# Mutations in a nanobody designed against a RelE/ParE family toxin

The target is a type II toxin-antitoxin system RelE/ParE family toxin from Flavobacteriales.

Target sequence: MRIIWSSKAETDLYNIIGYIHEYSPLNAKKVLKSILEFSETFANRPYKYQKEEFFNDESVRRAVTYSYRIVYKIYKEDIKILRVFNTRQQPNKI

Starting nanobody, numbered sequentially along the chain: EVQLLESGGGEVQPGGSLRLSCAASGFTLSNNFVSWYRQAPGKQREWVSTIFGGGITFYAESVKGRFTISRDNAKNTLYLQMSSLRAEDTAVYYCAKGEGLISGLRAEYMDYWGQGTLVTVKP

Folding the sequences together gives this model.
Amino acid sequence: MRIIWSSKAETDLYNIIGYIHEYSPLNAKKVLKSILEFSETFANRPYKYQKEEFFNDESVRRAVTYSYRIVYKIYKEDIKILRVFNTRQQPNKI
Amino acid sequence: EVQLLESGGGEVQPGGSLRLSCAASGFTLSNNFVSWYRQAPGKQREWVSTIFGGGITFYAESVKGRFTISRDNAKNTLYLQMSSLRAEDTAVYYCAKGEGLISGLRAEYMDYWGQGTLVTVKP
């Protein structure tokens, strides 16, 4: 099962990483690596994380780590990353 | 119409240096994850290095401190500067990208590959 990124999720990631990179290139690198590695785990157990209630769709899931929330949709052959939020900077965003 | 063309491979002594180039066409390097991979005889393709966005770079532990990934946006060309080369660096080197702007670092996420350039480090 392959991980693909929506254009909105790409924008989300560029914004999160770009913000961090302005004052800590080393931390930006660590955060980017962490997000990419976390997203790879979705392919192993696609339904492991809870449903994203906003979408009312069993195939749309929300995975939360200490610092980030990733919303993704399960397809037959792919998992599509829909959104990425920094939970400390955007605690109430979907 | 995406094309990637590697060059700069050759034979080198241990401790030597080489600079690999990857000429890209059909897309703009500056906005994409673009990566170097290598494949030694009888082994799986191994991720080497990736450059992302405004110049964030990643390296495999086996090459960290010895290899430098860079790009020239005006020439749409990716580079891998290799130094302190070792026998275990002998491989065919590939540049690669996925379909979108962002991909994982695994080889199976890459959709476009060059034909490769051989680097041989003499024992």

All structures and binding effects are computed predictions, not measurements.

1. Y109H leaves predicted binding about level with the starting design and is not kept. In the binder's CDR3, Tyr109 lies against target Arg2, Ile3 and Glu40. Histidine gives up that packing but retains the hydrogen bonds to Arg2 and Glu40, while binder Arg106 gains a salt bridge to Glu40. These polar contacts may make up for the smaller ring.

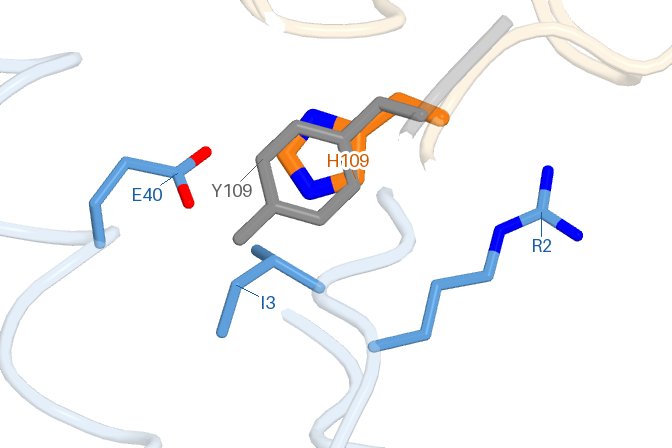
Y109H, with the old side chain in gray, the new one in orange, and target Arg2, Ile3 and Glu40 in blue. In every panel, a dashed line is a polar contact in that particular model; only those that persist from model to model count as bonds in the text.

2. With I102R, the binder's predicted grip on the target loosens. Ile102 of CDR3 sits among target Trp5, Glu10, Leu13 and Tyr14, where a strand meets a helix. The mutant cannot be placed reliably, so its contacts are unknown. A long, charged side chain probably suits this largely nonpolar site poorly, despite the nearby glutamate.

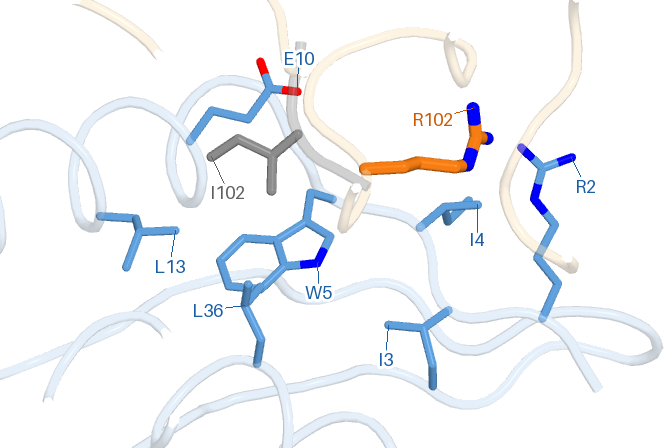
I102R overlaid on the earlier design's pose, with target residues including Trp5, Glu10 and Leu13.

3. After F33W, L101Y and I102V together, predicted binding deteriorates. In the starting binder, Phe33 of CDR1 touches target Leu32 and Leu36, while Leu101 and Ile102 of CDR3 both contact target Glu10. The mutant enlarges the first two side chains and shortens the third. It has no dependable bound structure, and the loss cannot be assigned to any one mutation.

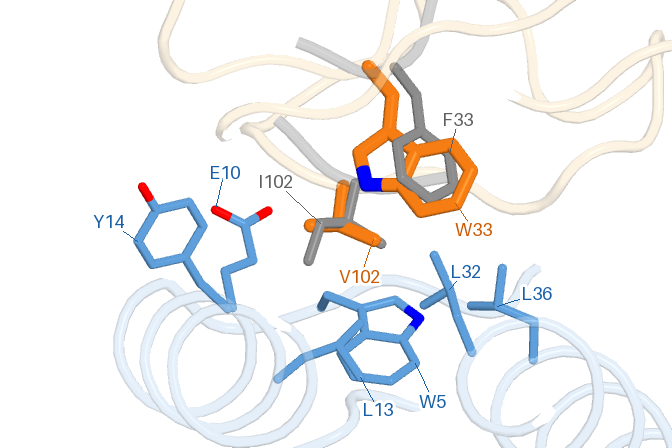
I102V and F33W with target Trp5, Glu10, Leu13, Tyr14, Leu32 and Leu36.

4. I56W is a predicted regression from the best design so far. Binder Ile56, in CDR2, rests against the target's helical residues His21 and Lys29. How the mutant would sit is uncertain, but the broad, rigid indole may be too large for the space that isoleucine occupies.

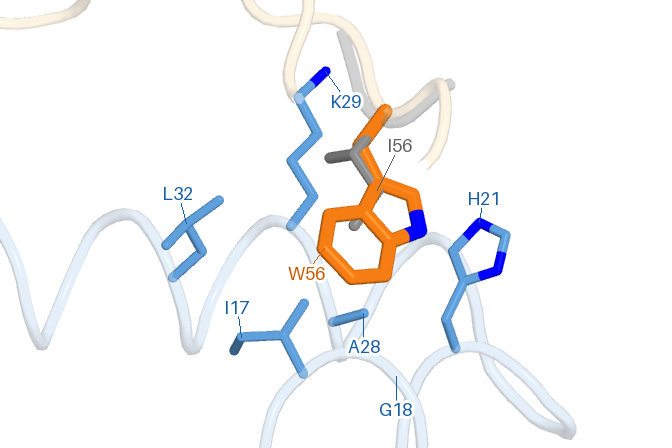
I56W overlaid on the earlier design's pose, with target residues including His21, Ala28 and Lys29.

5. The modelled grip of the I102N mutant weakens. Asparagine is close to isoleucine in size, but brings a polar amide to the site lined by target Trp5, Leu13 and Tyr14, and no reliable arrangement of the complex emerges. Together with I102R, this suggests that binder position 102 needs a nonpolar side chain.

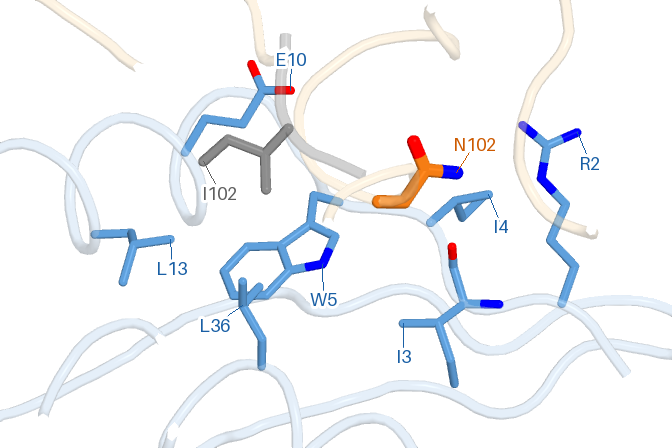
I102N overlaid on the earlier design's pose, with target residues including Trp5, Glu10 and Leu13.

6. With F52V, L101H and I102W, computed binding declines, and the starting design remains the best so far. The mutations remove the binder's CDR2 ring that meets target Tyr14 and Leu32, and put bulkier rings into CDR3 near target Glu10. Lost packing and crowding are both plausible causes, but the mutant's position is too uncertain to distinguish them.

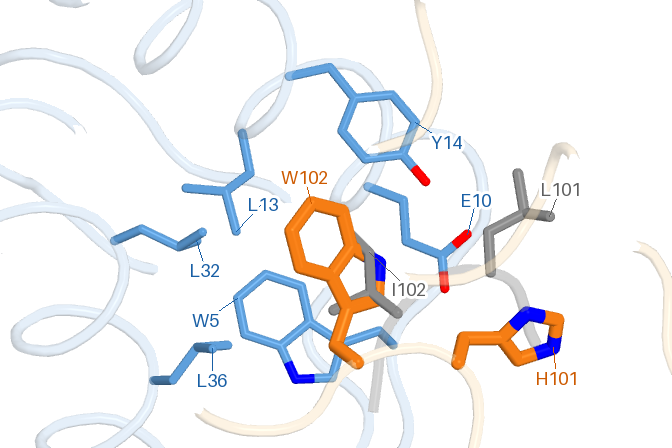
I102W and L101H with target residues including Trp5, Glu10, Leu13 and Tyr14.

7. G54F is a large predicted improvement and becomes the best design so far. Binder Gly54, in CDR2, has no lasting contact with the target. Phenylalanine lies along one helix face, covering target Tyr14, Ile17, Gly18 and His21, and its backbone hydrogen-bonds to His21. Because Gly18 has no side chain, it probably leaves a hollow that the ring fills. Binder Ile56 also shifts from target His21 to Ala28, and binder Arg106 forms a salt bridge with target Glu40.

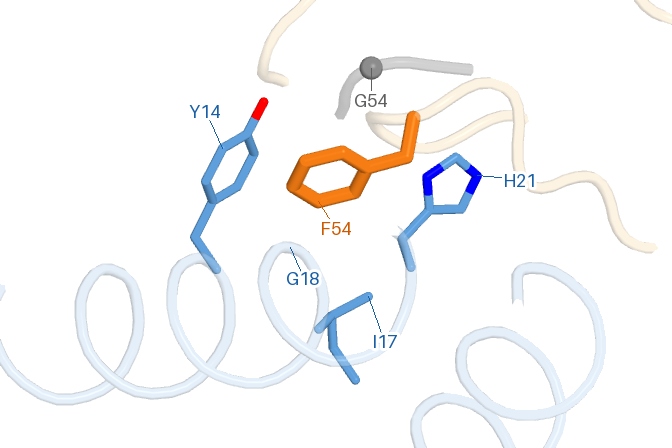
G54F with target Tyr14, Ile17, Gly18 and His21.

8. With F33Q, G53P and G98A, the predicted grip tightens, and all three mutations are carried forward. Binder Pro53 adds packing against target Tyr14 and may stiffen CDR2. Gln33 loses the contacts of binder Phe33 with target Leu32 and Leu36, but binder Phe52 now reaches Leu36. In CDR3, position 98 makes no persistent contact before or after, and Ile102 lets go of target Trp5 and Glu10. With contacts both gained and lost, no single mutation can be credited.

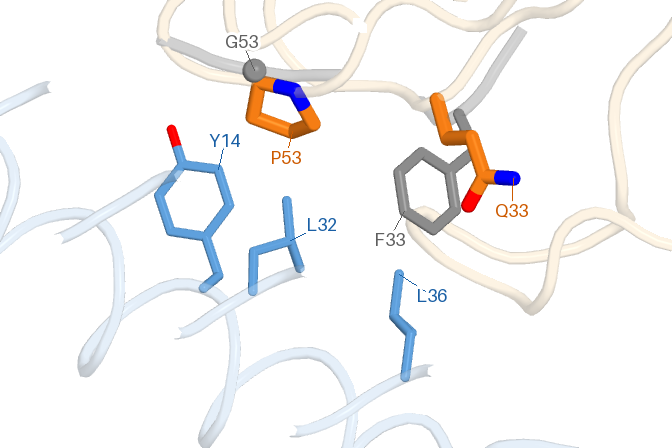
F33Q and G53P with target Tyr14, Leu32 and Leu36.

9. After N31T, predicted binding remains comparable, and the mutation is not kept. Both asparagine and threonine at this CDR1 position only graze target Tyr14, so exchanging one small polar side chain for another appears to matter little.

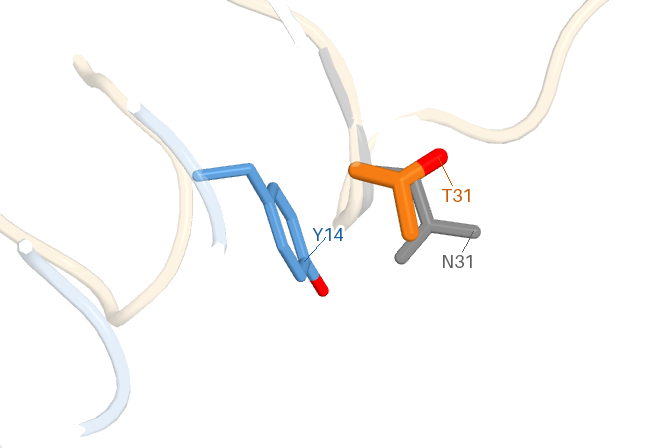
N31T beside target Tyr14.

10. The combination of F52I, F54V and L101K is a predicted step back from the best design so far. Binder Val54 touches only His21 of the target helix face that phenylalanine covers. Binder Ile52 keeps target Leu32 but trades Leu36 for Tyr14. Binder Lys101 adds packing with target Glu10 and a backbone hydrogen bond to Tyr14, and the neighbouring binder Ile102 also gains packing. The loss of aromatic surface in CDR2 may outweigh these gains, though the mutations are not tested separately.

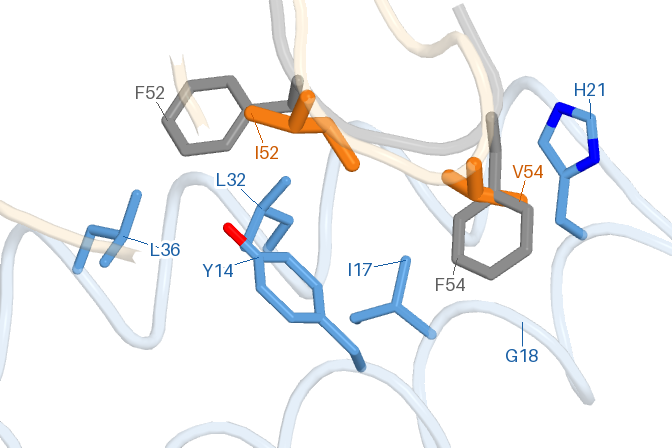
F54V and F52I with target Tyr14, Ile17, Gly18, His21, Leu32 and Leu36.

11. The Y109F mutant's predicted grip loosens, so tyrosine stays. Binder Phe109 still lies against target Arg2, Ile3 and Glu40, but without the hydroxyl it loses hydrogen bonds to Glu40 and the Ile3 backbone. New backbone hydrogen bonds, from binder Phe109 to target Arg2 and binder Ile102 to target Glu10, apparently do not compensate. Since histidine keeps the Glu40 bond and is tolerated in the starting design, a polar group on this ring seems useful in this arrangement of CDR3.

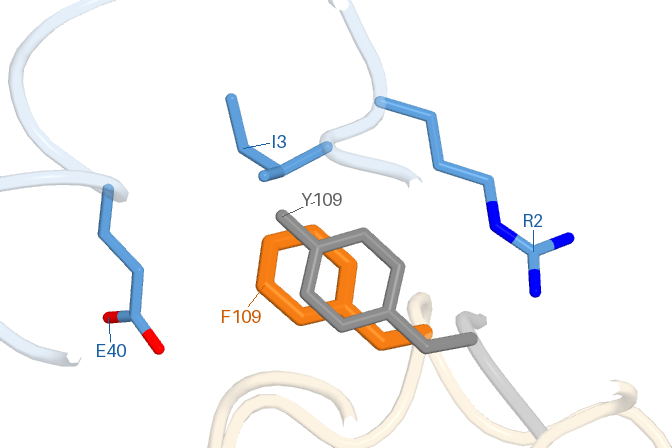
Y109F with target Arg2, Ile3 and Glu40.

12. After F52D, Y109W and D111P, predicted binding deteriorates sharply, with no trustworthy placement of the binder. Aspartate puts a charge where binder Phe52 meets target Leu32 and Leu36. Tryptophan removes the hydroxyl of binder Tyr109, and proline replaces a CDR3 acid at the edge of target Arg2 while restricting the backbone. Any of these could contribute.

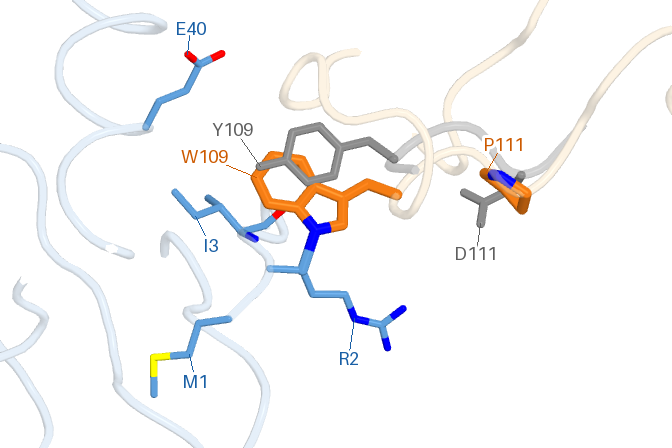
Y109W and D111P with target Met1, Arg2, Ile3 and Glu40.

13. N31L, F54L and I56L together give no clear predicted change from the best design so far and are not kept. Binder Leu31 makes no stable contact, and Leu56 meets target Ala28, Lys29 and Leu32 just as isoleucine does. Binder Leu54 retains packing with target Ile17 and His21 but loses Tyr14, Gly18 and the hydrogen bond to His21. Gains in CDR3 may offset this, as Leu101 hydrogen-bonds through its backbone to target Tyr14 and Ile102 returns to target Trp5 and Glu10.

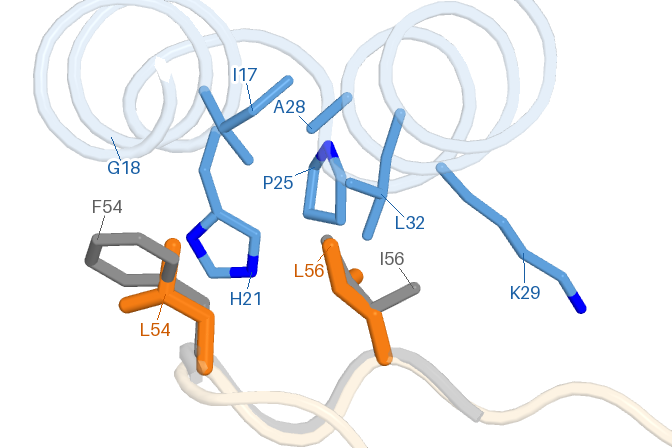
I56L and F54L with target residues including Ile17, His21, Ala28, Lys29 and Leu32.

14. With S103D, the modelled grip loosens greatly. Ser103 of CDR3 only brushes target Trp5 and Leu36, and aspartate makes similarly faint contact with these and with target Arg2 and Ile3. The contacts do not explain so large a loss. One possibility is that the carboxylate is partly shielded from water without finding a good partner.

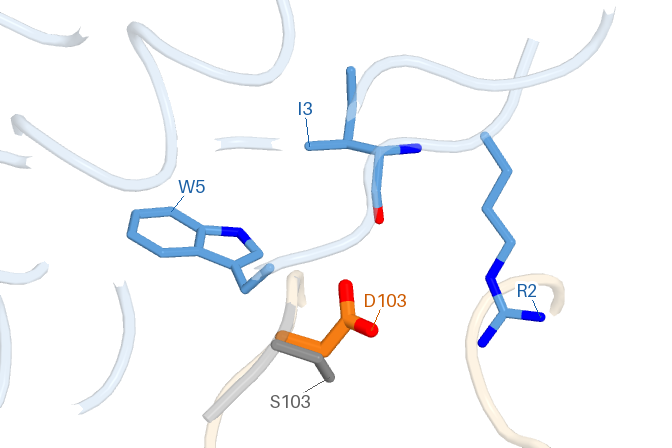
S103D with target Arg2, Ile3 and Trp5.

15. After I102V, predicted binding improves, giving a new best design so far. Binder Ile102 touches Leu13 on the target helix, whereas valine lies against Arg2 and Ile4 on the target's N-terminal strand. Its neighbours now pair with that strand backbone to backbone: binder Leu101 with target Trp5, against which it also packs, and binder Ser103 with target Ile3. The small, beta-branched valine probably favors this sheet-like pairing, which seems to outweigh binder Tyr109 losing its Glu40 contacts and Ile3 packing on the target. The same mutation is part of mutant 3, where its companions or the different background may account for the opposite result.

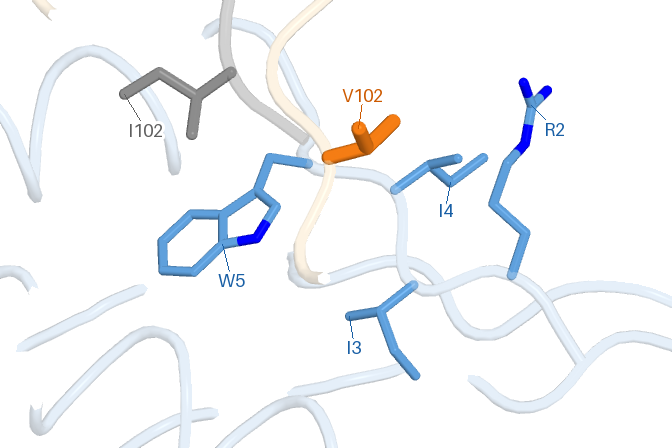
I102V, with the old binder overlaid on the new pose, beside target Arg2, Ile3, Ile4 and Trp5.

16. F54S, L101I and S103E together are a large predicted regression, and the mutant's contacts cannot be established. Serine removes the binder ring that covers the target helix around Gly18. The other mutations alter the binder residues paired with the target strand, including Ser103, which now also hydrogen-bonds to target Trp5 and Ser39. A poor fit for glutamate would agree with S103D, but its share of the loss is unknown.

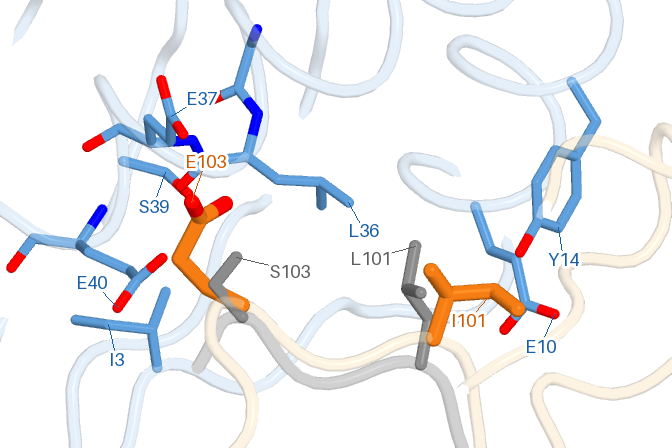
S103E and L101I overlaid on the earlier design's pose, with target residues including Ile3, Glu10, Tyr14 and Ser39.

17. The predicted grip of the L105F mutant neither tightens nor loosens, and leucine stays. Neither side chain at this CDR3 position holds a contact with the target, which probably explains the tolerance. Added packing of binder Leu101 with target Tyr14, and of binder Ser103 with target Glu40, brings no evident benefit.

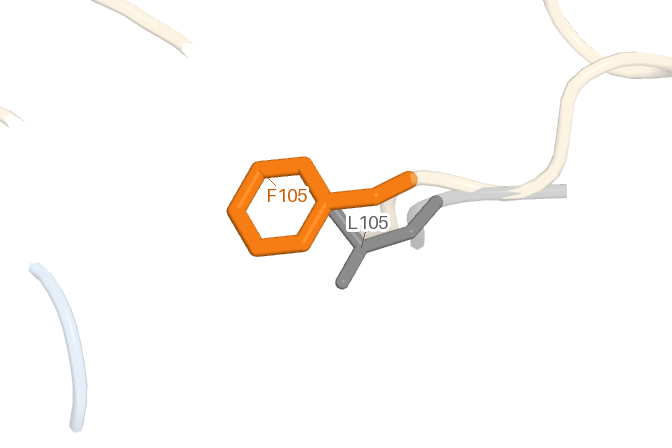
L105F, with no target residue near enough to be drawn.

18. After V102L, computed binding weakens, so valine is retained. Binder Leu102 turns back to Glu10 and Leu13 on the target helix, and binder Leu101 and Ser103 lose their backbone pairing with the target strand. Binder Ile56, Arg106 and Tyr109 gain contacts with target His21, Glu40 and Ile3, respectively, without making up the difference. This supports the inference that valine's advantage over both leucine and isoleucine comes from the strand pairing.

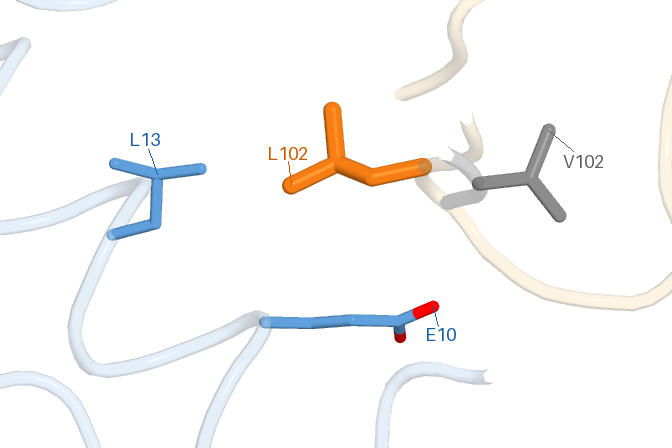
V102L, with the old binder overlaid on the new pose, beside target Glu10 and Leu13.

The best design overall is mutant 15, which carries F33Q, G53P, G54F, G98A and I102V. It is predicted to bind far better than the starting design, and its interface is modelled with confidence.

Final sequence: EVQLLESGGGEVQPGGSLRLSCAASGFTLSNNQVSWYRQAPGKQREWVSTIFPFGITFYAESVKGRFTISRDNAKNTLYLQMSSLRAEDTAVYYCAKAEGLVSGLRAEYMDYWGQGTLVTVKP

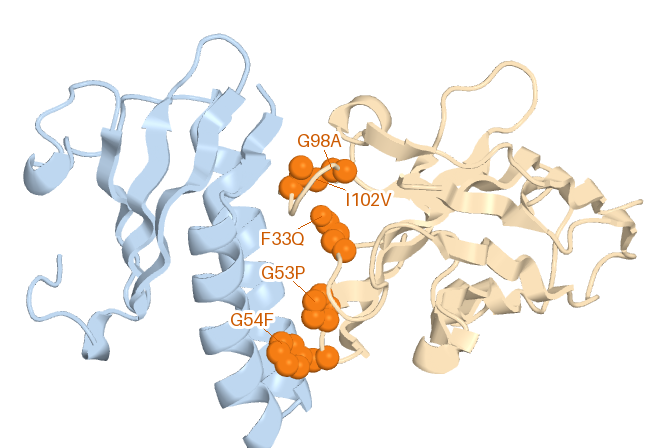
The final complex, with the target in pale blue, the binder in pale orange and the side chains that differ from the start as orange spheres.

The predictions favor a binder that covers the target's helices with nonpolar CDR2 side chains. The clearest gain comes from binder Phe54, lying over target Tyr14, Ile17, Gly18 and His21. Leucine is tolerated there in one combination, while valine and serine appear only in combinations that fare worse. Binder Phe52 covers target Leu32 and Leu36, Pro53 meets target Tyr14, and Phe58 meets target Lys29 and Lys33. Binder position 56 suits a medium aliphatic side chain against target Ala28, Lys29 and Leu32.

In CDR3, the predictions favor backbone pairing with the target's N-terminal strand, with a compact valine at binder position 102 between Leu101 and a small, neutral Ser103. Binder Tyr109 and Asp111 hold target Arg2, the latter by a salt bridge, while the changes tried at binder positions 31 and 105 offer little. The predictions argue against arginine, asparagine or leucine at binder position 102, an acid at 103 and tryptophan at 56, and, at least before the strand pairing forms, against phenylalanine at 109.